# Fitting an antibody to a Thalassospira peptidase domain

The target is a Thalassospira peptidase S24/S26A/S26B/S26C domain-containing protein, possibly just one domain of it: MTKYQALIGSLATTGTGTMKCFGSSMLPLLPNPSVCEYKRESTYRVGDIVFCKVNGRFIDAHKITKIGPDGRFMISNNHGHDNGWTRTIYGRVVRATAKDGAVSEFASRG

The starting binder is an antibody Fv: VH: DVQLQESGPGLVKPSQSLSLTCSVTGYSITRNVLWSWIRQFPGNKLEWMGYISDSGLTSFNPSLKSRFSITRDTSKNQFFLKLNSVTTEDTATYYCTRWDLLGGLRIFWGQGTSVTVSS VL: DIQLTQTTSSLSASLGDRVTISCRASQDIGNFLNWYQQKPDGTVKLLIYYAKRLQSGVPSRFTASGSGRDYSLAISNLEQEDIATYFCQQFLSTPWTFGGGTKLEIK

The site spans target loop residues S24 to P33 and N78 to G80, a patch around V46, K63 and T65, and the C-terminal stretch from K99 onward. Numbering is sequential along each chain, and CDRs are the antibody's binding loops.

All structures and binding effects here are computed, not measured. Each design is built on and compared with the template, the best sequence so far, which changes only where stated.

## The central loop and its flanks

Problem: What happens with heavy L101E in CDR-H3 and light D28V in CDR-L1?

Solution: Predicted affinity is lower. Heavy L101 lies against target P28, L30 and P31; glutamate gains a hydrogen bond to target S104 but loses L30. Light V28 still touches target V46, while light Q27 loses its bond to target T65. A charge may suit the nonpolar loop poorly, though neither substitution is tested alone.

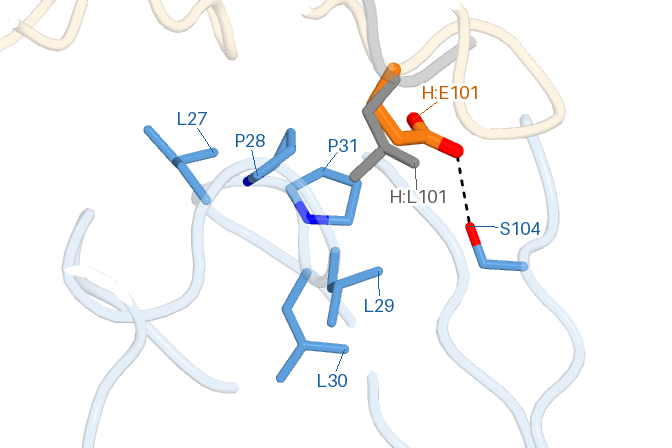
Heavy L101E beside target P28, L30, P31 and S104, with the old side chain gray, the new one orange and the target blue. The close-ups each come from a single predicted structure, whose polar contacts are dashed; only those that persist from model to model count as bonds in the text.

Problem: How does light R53V/L92N, in CDR-L2 and CDR-L3, fare?

Solution: The pair is predicted to destabilize the complex severely, and no reliable binding arrangement emerges. Valine cannot make light R53's side-chain hydrogen bond to the target E105 backbone. Asparagine is a polar replacement for light L92, which nestles against target V46, K63 and T65. Either loss could matter.

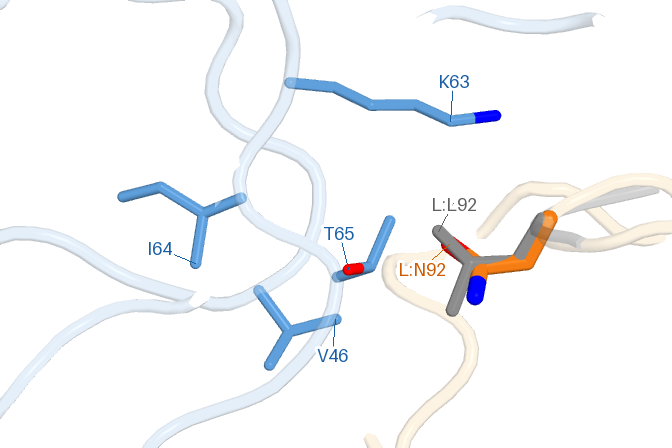
Light L92N, overlaid on the template's pose, near target V46, K63 and T65.

Problem: What does heavy N32S do in CDR-H1?

Solution: It lowers predicted affinity. Serine keeps the hydrogen bond to the backbone of target N32 and the contact with P31, but no longer reaches L27. Asparagine's extra length probably helps cover this loop.

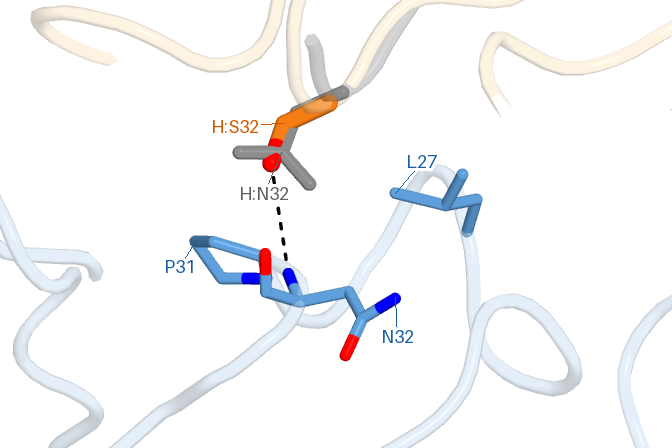
Heavy N32S with target L27, P31 and N32.

## Around target K63 and H79

Problem: What follows from heavy Y51F in CDR-H2 with light F32D in CDR-L1?

Solution: Predicted affinity is higher, and this design becomes the template. Light F32 rests on target L29, G47 and K63; aspartate trades that packing for a salt bridge with K63. Heavy F51 keeps target H79 but, lacking a hydroxyl, loses the bond to the N78 backbone. Heavy S59 and the light F91 backbone gain hydrogen bonds to target H79 and K63, respectively. Charge pairing is a plausible benefit, but the substitutions share the credit.

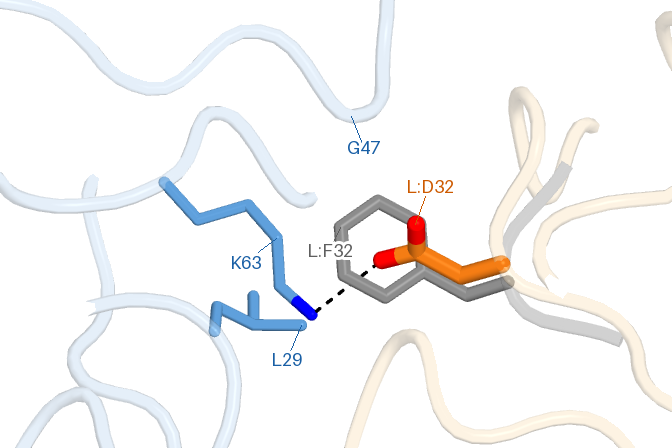
Light F32D with target L29, G47 and K63.

Problem: What is the effect of heavy S53A in CDR-H2?

Solution: Predicted affinity is far lower, and the model cannot place the antibody with confidence. The serine only grazes target S24, L27 and H79, so its contacts do not explain such a large effect.

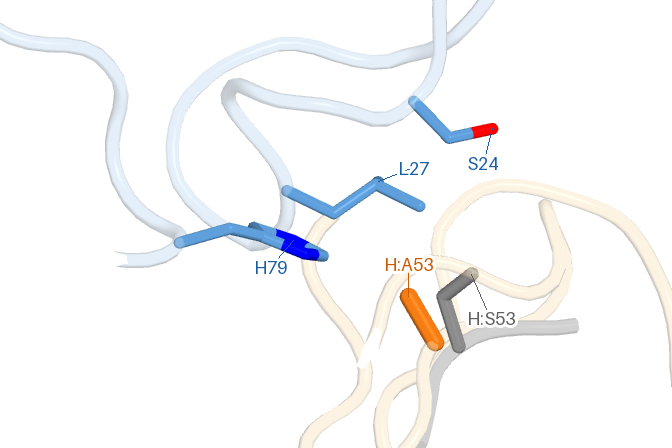
Heavy S53A, overlaid on the template's pose, near target S24, L27 and H79.

Problem: How about heavy S53G/D54M in the same loop?

Solution: This design is predicted to destabilize the complex strongly. Both positions lose their faint target contacts, and heavy L101 moves from target L30 and P31 to L29 and S104. A change in CDR-H2 shape may be spreading across the interface.

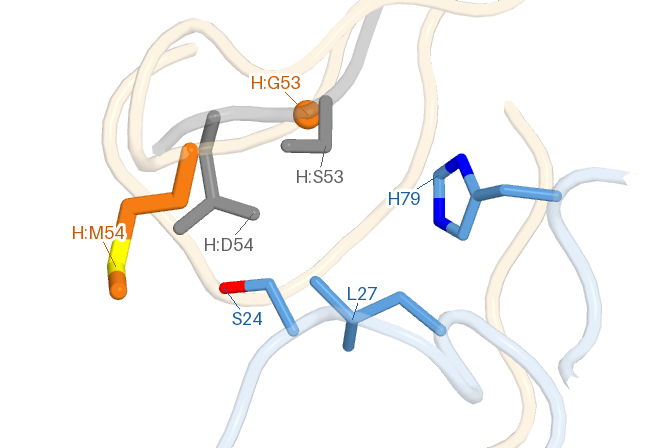
Heavy S53G/D54M near target S24, L27 and H79.

Problem: Where does light D32V/F91M, in CDR-L1 and CDR-L3, lead?

Solution: Predicted affinity is much lower, and the antibody docks differently. Light V32 cannot form the salt bridge with target K63 and ends up against H79. Light F91 packs against target L29 and bonds to K63 through its backbone, whereas methionine merely brushes P28. Together, the original residues seem to help fix the orientation.

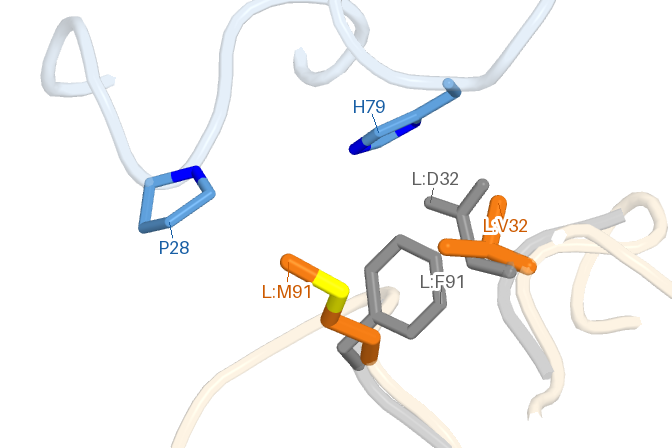
Light D32V/F91M near target P28 and H79, with the template overlaid on the variant's pose.

## The target's tail and the interface rim

Problem: What comes of heavy G104S in CDR-H3 with light Y50R in CDR-L2?

Solution: The pair is predicted to stabilize the complex and is carried forward. Light R50 keeps tyrosine's contact with target L29, adds F106 and hydrogen bonds to the E105 backbone, a job suited to a long donor. Heavy position 104 has no consistent target contact before or after, but the neighboring G103 backbone now bonds to target S104. Arginine is the more visible contributor, though serine may help indirectly.

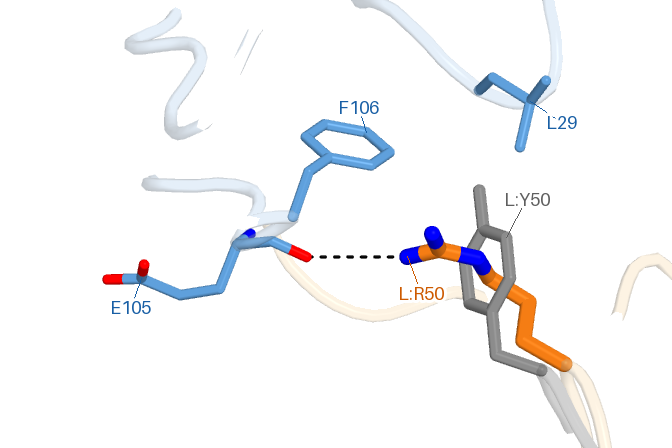
Light Y50R with target L29, E105 and F106.

Problem: What does heavy D54F do in CDR-H2?

Solution: Predicted affinity is far lower, with no dependable docking. The aspartate hardly meets target L27, so lost contacts explain little. As methionine also appears in a poor design, this position may disfavor large nonpolar side chains.

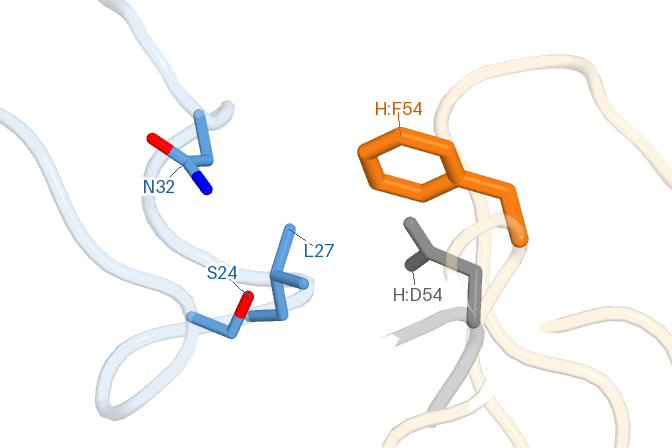
Heavy D54F near target S24, L27 and N32.

Problem: How does light D28Y play out in CDR-L1?

Solution: Predicted affinity is higher, giving a new template. Both residues touch target V46, but a ring may cover it better. Light N31 gains a bond to the target S108 backbone and light framework S67 reaches target G110, while light K52 lets go of G110. Those two gains also appear in the L101E/D28V design, so they do not guarantee improvement.

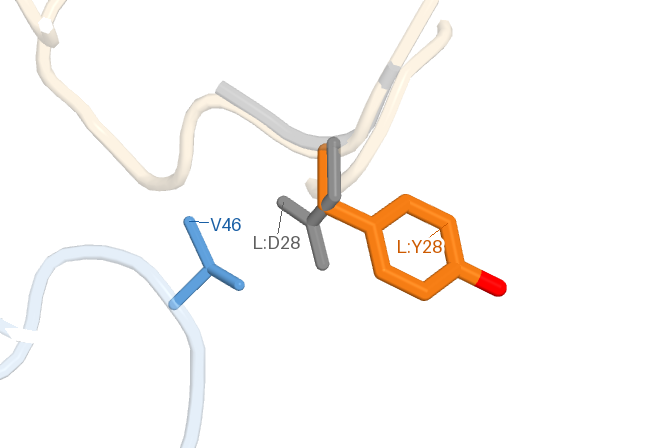
Light D28Y beside target V46.

## The core and its supporting loops

Problem: What happens with heavy F51I in CDR-H2 and light F91L in CDR-L3?

Solution: They are predicted to destabilize the complex markedly. Heavy I51 still touches target H79. Light L91 keeps the backbone bond to target K63 but loses phenylalanine's packing against P28 and L29, and heavy R31 loses its bond to target N32. As with methionine, position 91 seems to miss its ring, although neither design isolates it.

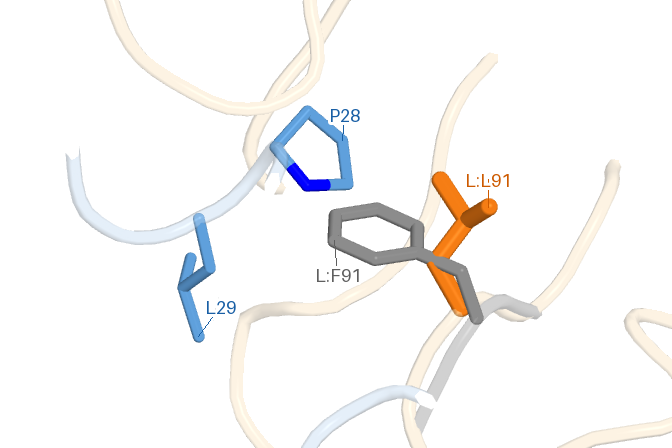
Light F91L with target P28 and L29.

Problem: What about heavy R31S in CDR-H1 with light P95L in CDR-L3?

Solution: Predicted affinity is much lower, and the binding orientation changes. Serine removes a possible repulsion from target K99, but also arginine's hydrogen bond to the target N32 backbone. Light P95 has no regular target contact, and leucine just skims A102. The proline may matter by shaping its loop.

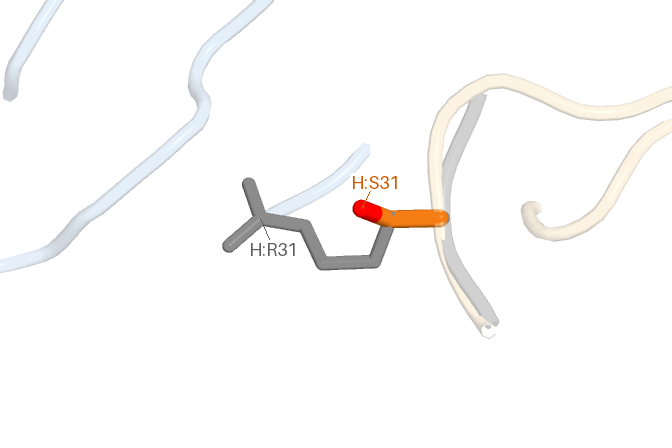
Heavy R31S, with the template overlaid on the variant's pose and no target residue close enough to draw.

Problem: What does light I29A change in CDR-L1?

Solution: Predicted affinity falls sharply, and the antibody shifts. Isoleucine's slight contact with target V46 disappears, and distant heavy S55 and S59 lose their bonds to target S24 and H79. Light I29 probably supports its loop from within, which alanine is too small to do.

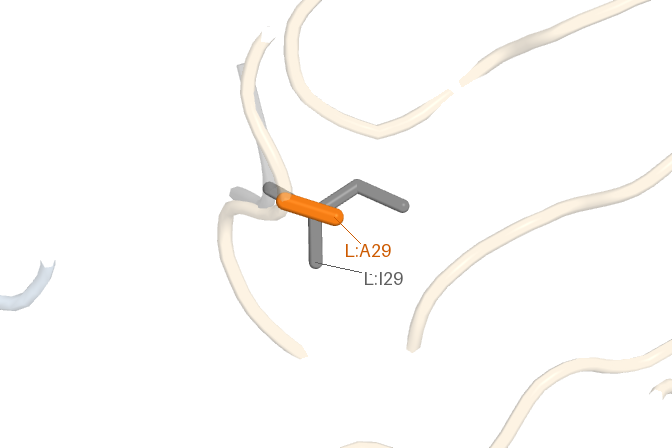
Light I29A, with the template overlaid on the variant's pose and no target residue close enough to draw.

Problem: How does heavy G103S in CDR-H3 fare with light Y28N in CDR-L1?

Solution: The combination is predicted to destabilize the complex greatly. Glycine's backbone bond to target S104 gives way to glancing contacts, perhaps because a side chain restricts the turn. Light N28 still touches target V46, but light N31 and S67 lose target S108 and G110. Either substitution could be responsible.

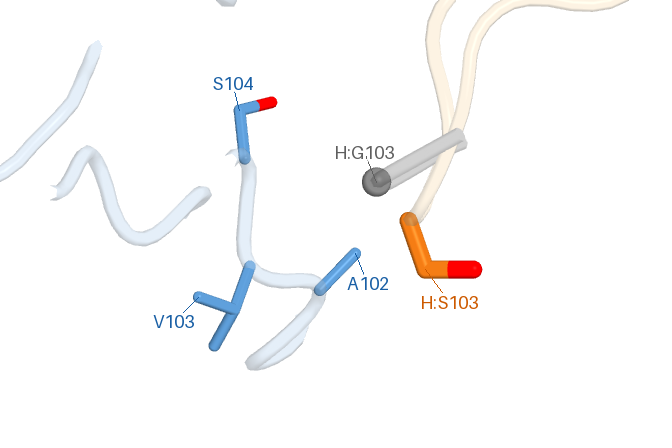
Heavy G103S near target A102, V103 and S104.

Problem: What is the effect of light L92F in CDR-L3?

Solution: Predicted affinity is far lower. Phenylalanine keeps leucine's contacts with target V46, K63 and T65 and even adds G47. Yet light Q27 loses its bond to target T65, and heavy L57 and L101 lose target H79 and L29, respectively. The larger ring may nudge the antibody out of register.

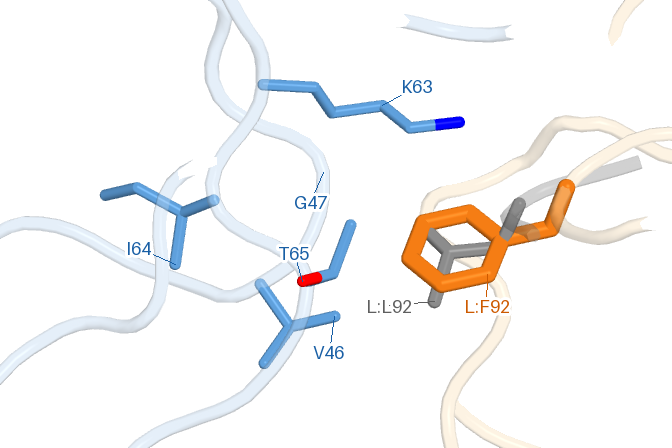
Light L92F with target V46, G47, K63 and T65.

Problem: What does heavy S53P do in CDR-H2?

Solution: Predicted affinity is essentially unchanged, and the template stays. Proline packs against target H79, which serine only grazes, while heavy L57 and S59 lose their packing there. The serine hydroxyl is therefore dispensable in this template. Proline may preserve a loop shape that alanine and glycine do not.

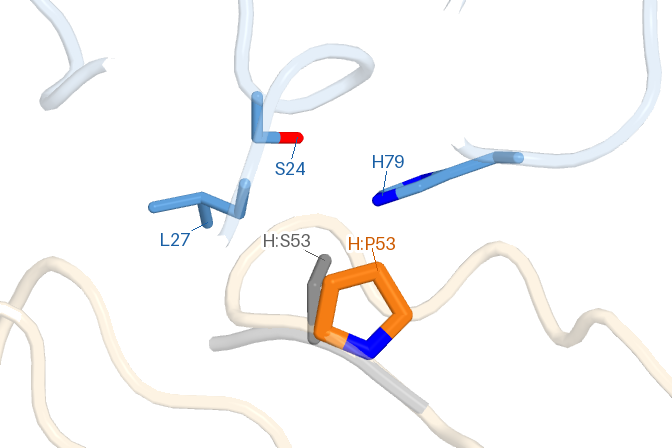
Heavy S53P near target S24, L27 and H79.

Problem: How does heavy L34W fare in CDR-H1?

Solution: It is predicted to destabilize the complex severely, leaving no trustworthy pose. Leucine fits against target L27 and P28, where tryptophan is probably too bulky.

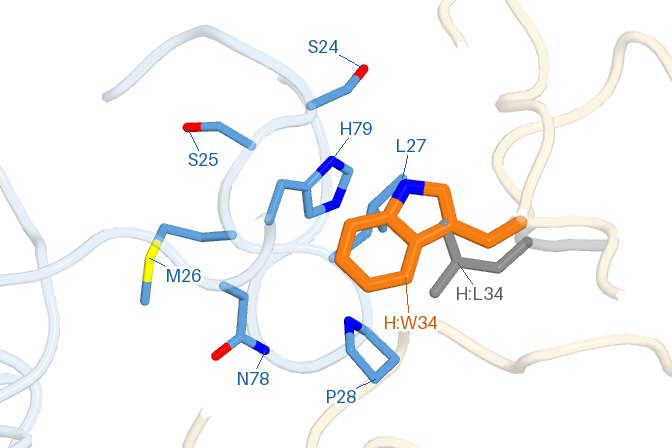
Heavy L34W, overlaid on the template's pose, near target L27, P28 and H79.

## What this target wants

The best design carries heavy Y51F/G104S and light D28Y/F32D/Y50R. Its interface is confidently modelled, and its predicted affinity is far higher than the starting antibody's.

Its sequence is: VH: DVQLQESGPGLVKPSQSLSLTCSVTGYSITRNVLWSWIRQFPGNKLEWMGFISDSGLTSFNPSLKSRFSITRDTSKNQFFLKLNSVTTEDTATYYCTRWDLLGSLRIFWGQGTSVTVSS VL: DIQLTQTTSSLSASLGDRVTISCRASQYIGNDLNWYQQKPDGTVKLLIYRAKRLQSGVPSRFTASGSGRDYSLAISNLEQEDIATYFCQQFLSTPWTFGGGTKLEIK

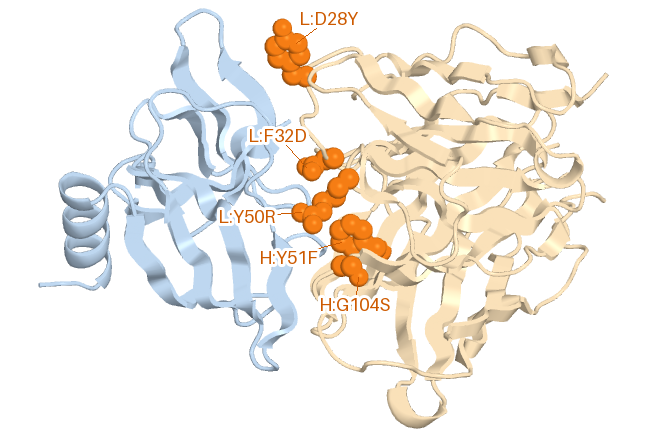
The final complex, with the target pale blue, the binder pale orange and side chains that differ from the start as orange spheres.

The predictions favor closely fitted nonpolar side chains over target L27 to P31, supplied by heavy L34, W99 and L101 and light F91 and W96, with heavy N32 adding reach and a hydrogen bond. Near target V46, they favor tyrosine at light 28 and leucine at light 92. Heavy F51, L57 and S59 cover target H79.

Around that core, the favored design pairs light D32 with target K63, and uses light R50, light R53 and heavy R31 as long donors to the target backbone at E105 and N32. Support for these comes from paired substitutions, so their individual value is less certain.

The predictions argue against extra bulk at heavy 34, heavy 54 and light 92, and against trimming heavy N32 or light I29. They favor serine or proline at heavy 53 and, more tentatively, glycine at heavy 103. Residues that scarcely touch this target can still matter greatly to predicted affinity.